The starting design is a 66-residue minibinder that lays its first and third helices against an acyl-CoA thioesterase from unclassified Chloroflexota, with a loop at each end extending the contact. All structures and binding outcomes here are computed, and none has been measured in an experiment.

The target, possibly one domain of the full protein: MKLEALPRITASHLVKSIDLNHHGTLFAGRMAEWLVEAGFMTARQALNCTPDRLVCVRLHGMDFRKSVVGGETLVMEGRIAYVGRSSITVYVEAWPLRGENAVSTNGFVSFVHIMDERATPHGLEIEPPTEPEAKALWDLVVAERQRR

The starting binder: GLLYMDKEELETFLPAVQKFIGDKDLEKKLEEILEKYDDSKEAAEAVEKALDEFFDKREKKYDDDN

The binder's first helix runs from the target's loop around Asn21 and Phe27 along the helix bearing Glu33, Val36 and Glu37. Its third helix lies over the target's strand from Val55 to Leu59.

What does T12S do in the first helix? It is predicted to improve binding, and this design becomes the current lead. Serine keeps threonine's contact with the target's Phe27 and adds a hydrogen bond to the backbone of Gly29. Shedding the methyl group may let the hydroxyl settle closer to that backbone.

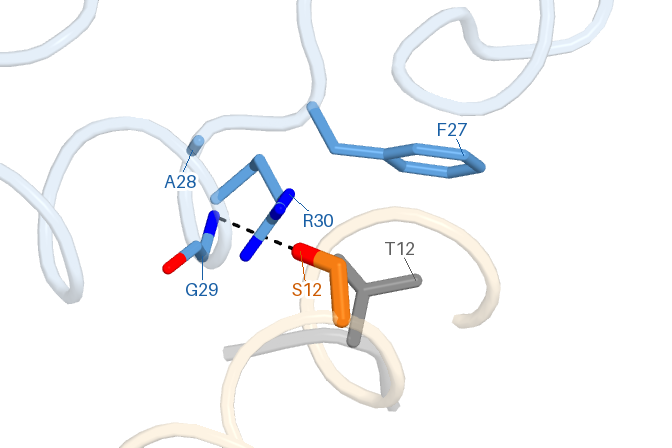
T12S beside the target's Phe27 and Gly29, with the old side chain gray, the new one orange and target residues blue. The close-ups each come from a single predicted structure, whose polar contacts are dashed; the text goes by what most predictions agree on, which may be fewer bonds.

How does F20K fare, further along that helix? It ranks far lower. Like phenylalanine, lysine lies against the target's Glu33, Val36 and Glu37, and it even adds a salt bridge to Glu37. A flexible, charged chain is probably a poor replacement for a broad nonpolar ring over Val36.

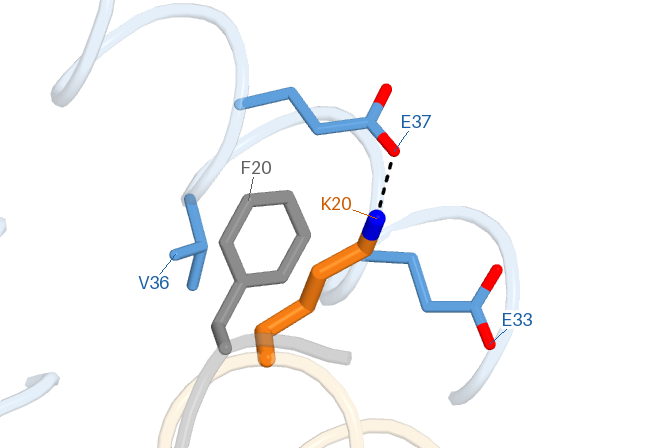
F20K with the target's Glu33, Val36 and Glu37.

What about F20L, together with F54G in the third helix? The ranking is about the same, and the current lead stays. Leucine meets the same target residues as phenylalanine, suggesting that another hydrophobic side chain can serve here. Binder position 54 has no lasting contact with the target before or after.

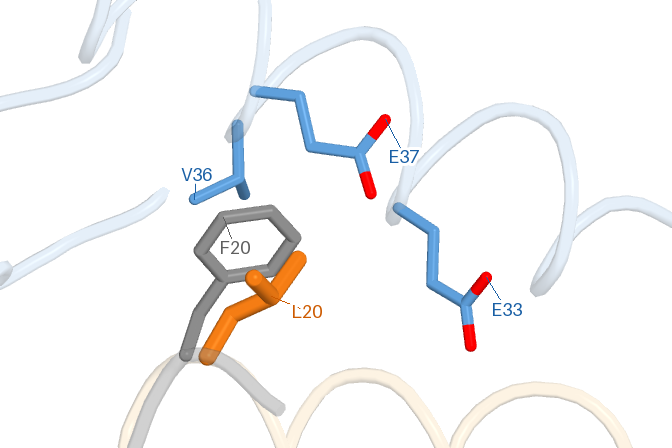
F20L beside the target's Glu33, Val36 and Glu37.

What happens with E9L, early in the first helix? The predicted effect is strongly negative. The binder's Glu9 rests against the target's Phe27 and hydrogen-bonds to Asn21 and the backbone of Ala28. A leucine side chain can form neither bond, which may explain the drop, but this variant cannot be placed reliably enough to describe its contacts.

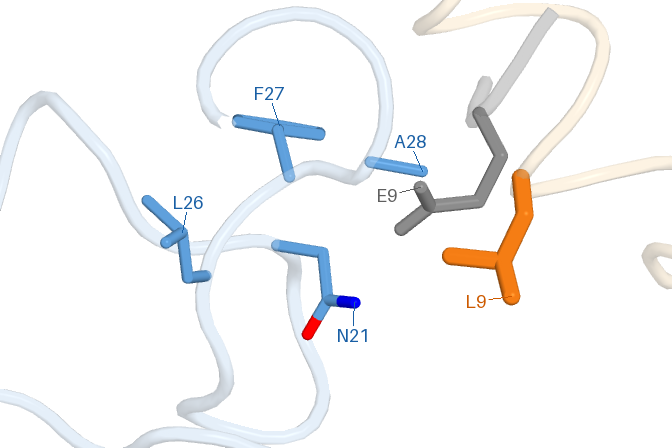
E9L with the target's Asn21, Phe27 and Ala28.

Does pairing D6L in the opening loop with D56W in the third helix change anything? It gives a poorer predicted binder. Position 6 only grazes the target either way, while tryptophan trades salt bridges to the target's Arg58 and Arg148 for a faint touch on Arg148. The binder's Lys19 also loses its salt bridge to the target's Glu37. This step cannot separate the two substitutions.

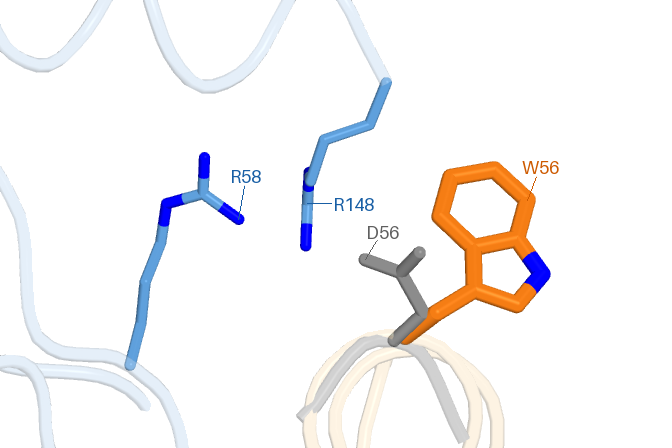
D56W near the target's Arg58 and Arg148.

And M5F with D56F, in those same two regions? Predicted binding is essentially unchanged. The binder's Phe5 touches the target's Ala28 and Phe64, as methionine does, while Phe56 gives up the salt bridges and finds no stable partner. Those bridges may therefore be dispensable, unless M5F compensates for them. Neither substitution is kept.

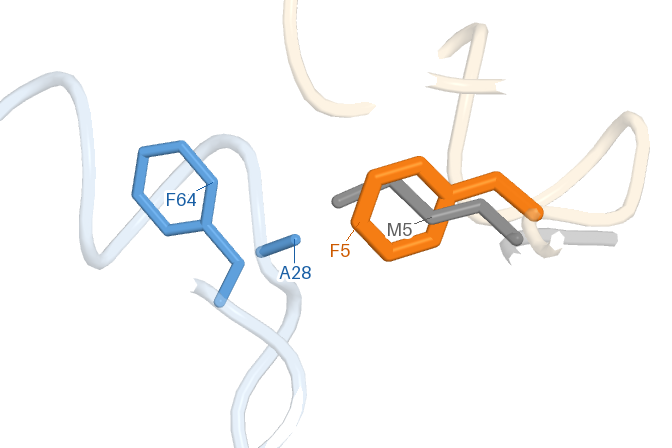
M5F beside the target's Ala28 and Phe64.

What comes of Y62V, at the end of the third helix? It is predicted to impair binding. Tyrosine spans the target's Val55, Val112 and Ile114 and hydrogen-bonds to Glu117, whereas valine reaches only Val112. It seems too short to cover this hydrophobic patch, and new contacts from the binder's Asp65 do not make up the difference.

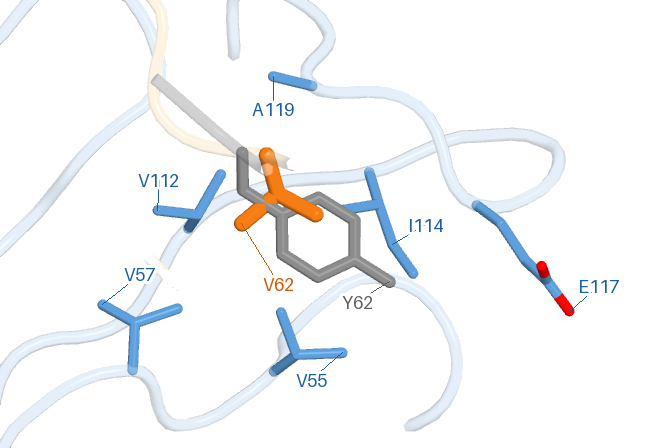
Y62V among the target's Val55, Val112, Ile114 and Glu117.

How does the first helix respond to E8A? The design ranks about level with the current lead, which stays. Glutamate touches the target's Asn21, His22 and Phe27 and hydrogen-bonds to His22, while alanine merely brushes Phe27. Those interactions apparently add little, perhaps because water satisfies the polar groups just as well.

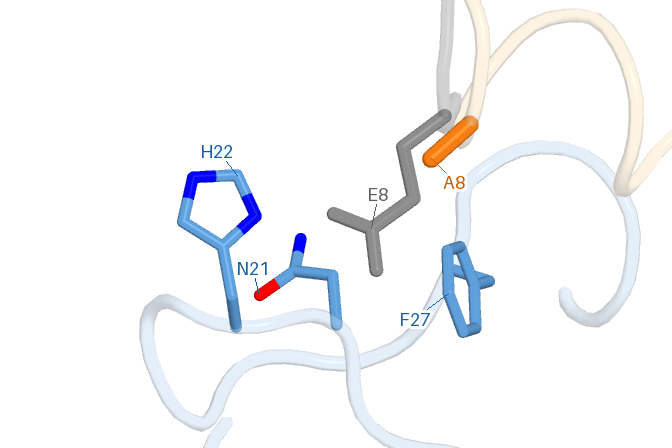
E8A with the target's Asn21, His22 and Phe27.

What if E9N and F13Y arrive together in that helix? The pair ranks lower. Asparagine keeps the hydrogen bond to the target's Ala28 backbone but loses Asn21 and Phe27. The binder's Phe13 nestles among the target's Ala28, Gly29, Ala32 and Phe64, while tyrosine holds only Ala32 of these and picks up Leu59. The shorter reach at 9, the added hydroxyl at 13, or both could be responsible.

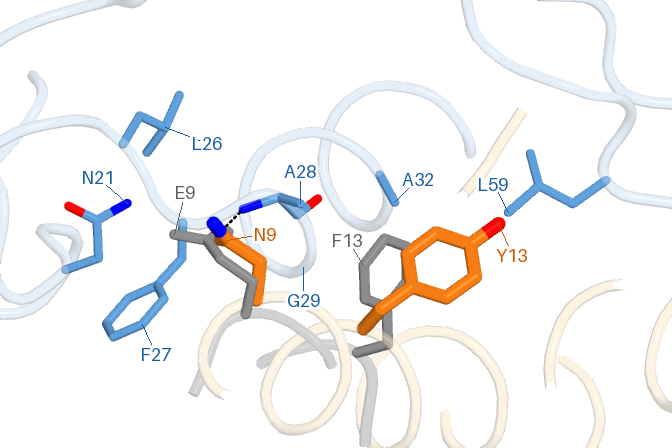
E9N and F13Y with the target's Asn21, Phe27, Ala28, Ala32 and Leu59.

How does F20L do alongside F55Y in the third helix? The predicted effect is negative. Leucine here loses touch with the target's Glu37, and tyrosine keeps the target's Val57 and Arg58 but loses Leu59. Since F20L is tolerated in its earlier pairing, suspicion falls on the more polar ring at 55, though F55Y is not tested alone.

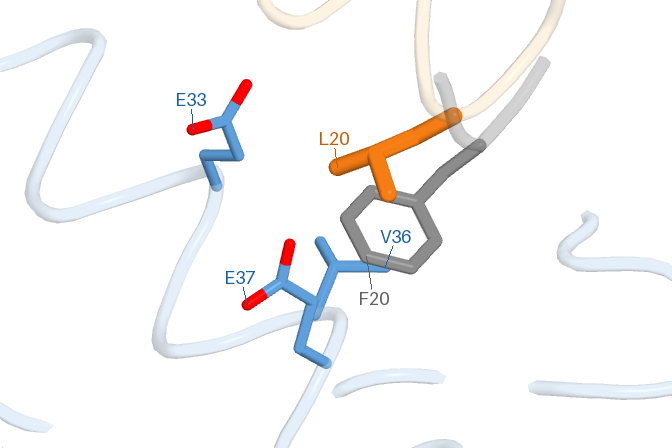
F20L, from this pairing, with the target's Glu33, Val36 and Glu37.

What does A16Y bring to the middle of the first helix? It makes a much poorer predicted binder. Alanine sits against the target's Glu33, but tyrosine meets Val36 instead, and the binder's Lys19 loses its contacts with the target's Glu33 and Glu37. The ring is probably too bulky for the space between the helices.

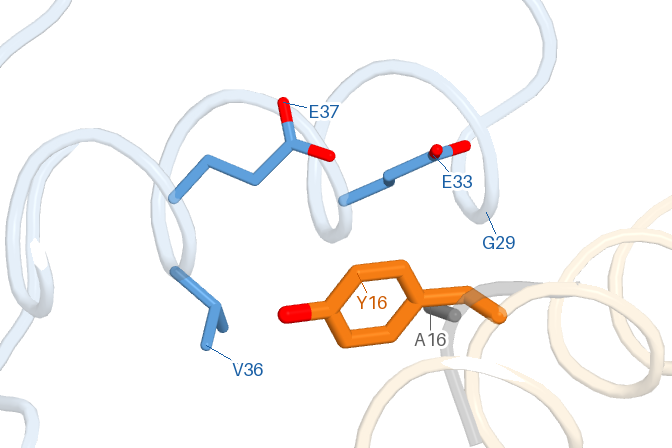
A16Y near the target's Glu33, Val36 and Glu37.

And A16H at the same spot? It ranks lower, though less severely. Histidine touches the target's Gly29, Arg30 and Glu33 and hydrogen-bonds to Glu33. Meanwhile the binder's Ser12 loses its bond to the target's Gly29, and binder Phe13 parts from target Ala28. Again, extra bulk appears to disturb neighboring contacts.

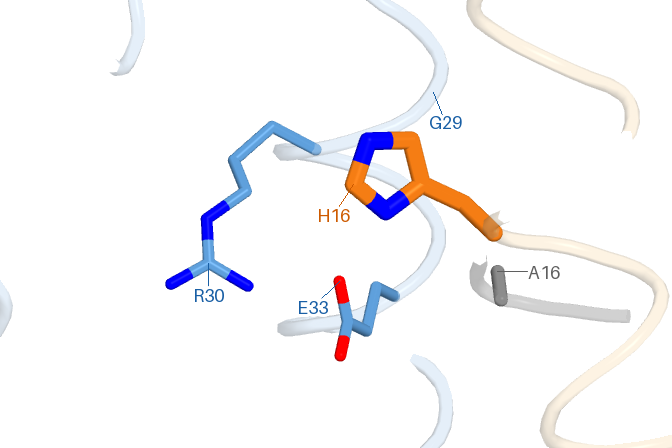
A16H beside the target's Gly29, Arg30 and Glu33.

What follows from Y4P in the opening loop? The predicted effect is roughly neutral, and proline is not adopted. Tyrosine lies against the target's Phe64 and Arg65 and hydrogen-bonds to their backbones, while proline holds no persistent contact. The tyrosine's contacts also vanish in several other steps, suggesting a loosely attached loop.

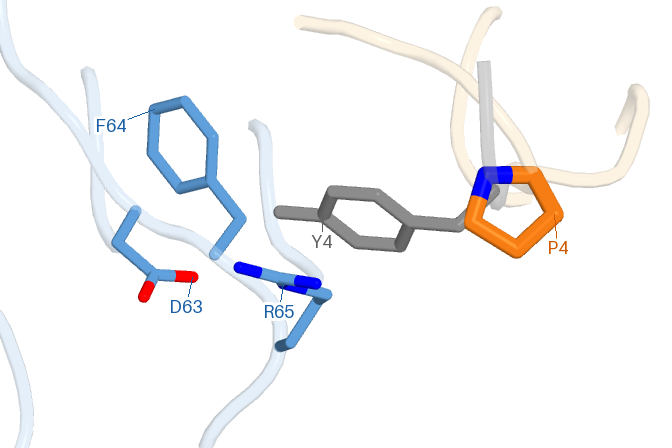
Y4P with the target's Asp63, Phe64 and Arg65.

How does E9Q, swapping an acid for an amide in the first helix, turn out? It is predicted to impair binding. Glutamine retains the target's Phe27 and the bond to the Ala28 backbone, but loses the hydrogen bond to Asn21. As its length matches glutamate's, the charged carboxylate and its bond to Asn21 are probably what matter, which fits the leucine and asparagine results too.

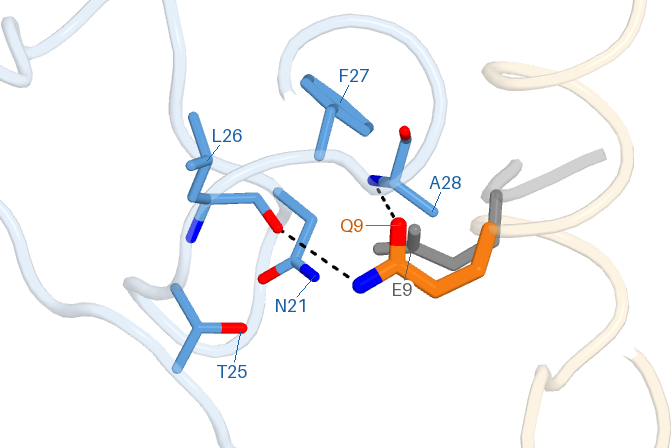
E9Q beside the target's Asn21, Phe27 and Ala28.

What do D63G and D64V do in the binder's tail? The design ranks higher and becomes the current lead, carrying both substitutions along with T12S. Position 63 goes from no regular contact to brushing the target's Ala119, and position 64 moves from the target's Ser86 to Val112. The binder's Tyr62 gains a backbone-to-backbone hydrogen bond with Ala119, and its Asp65 reaches the target's Gly84. Glycine may let the tail bend while valine joins the hydrophobic patch, but neither can be credited alone.

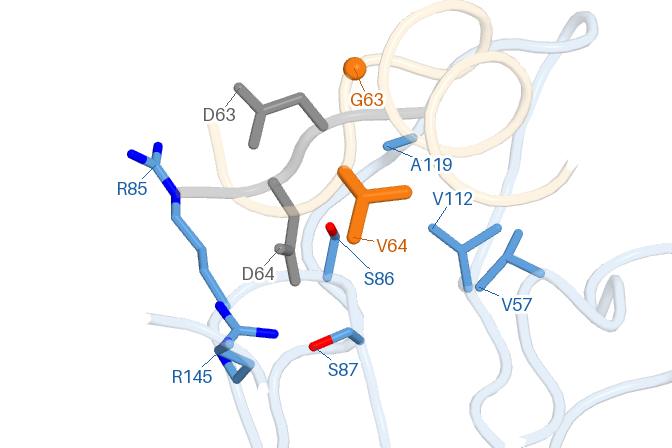
D63G and D64V with the target's Ser86, Val112 and Ala119.

How does F20K behave in this new background? It yields a poorer predicted binder and is not kept. Lysine again preserves phenylalanine's partners and forms a salt bridge with the target's Glu37, but the binder's Lys19 loses its own bridge to that residue. The design seems to surrender a nonpolar ring merely to exchange one charge pair for another.

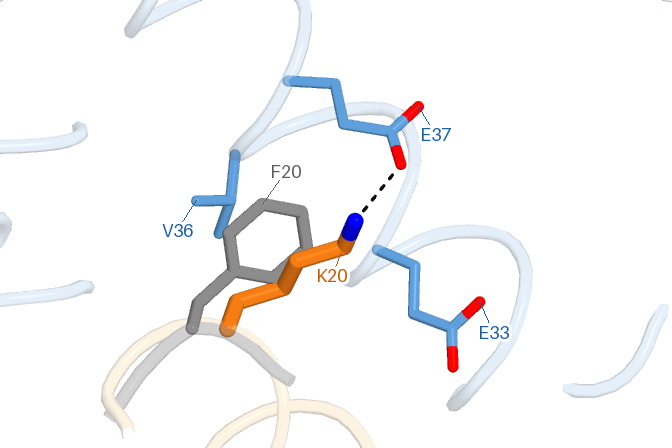
F20K in the new background, with the target's Glu33, Val36 and Glu37.

The best design overall combines T12S, D63G and D64V. It ranks far higher than the start, and its interface is predicted with confidence.

Its sequence: GLLYMDKEELESFLPAVQKFIGDKDLEKKLEEILEKYDDSKEAAEAVEKALDEFFDKREKKYGVDN

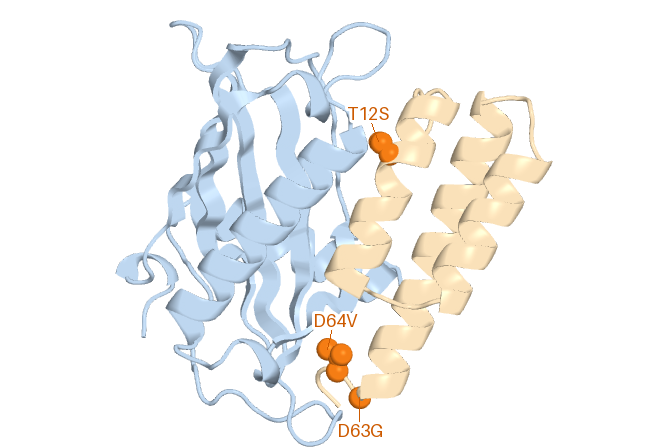
The final complex, with the target pale blue, the binder pale orange and side chains that differ from the start as orange spheres.

Against this target, the predictions favor a close-fitting first helix: glutamate at binder position 9 for the target's Asn21 and Ala28, serine at 12 for the Gly29 backbone, a small alanine at 16, and a hydrophobic side chain at 20 over Val36. They also favor keeping phenylalanine at 13 and 55, though that evidence comes from paired substitutions. At the other end, they prefer tyrosine at 62 across the target's Val55, Val112 and Ile114, followed by glycine and valine in place of two aspartates.

Binder positions 4 and 8 look forgiving despite their contacts. The changes to avoid are removing the carboxylate at 9, adding bulk at 16, shrinking 62 to valine, and putting lysine at 20, even though it offers a salt bridge.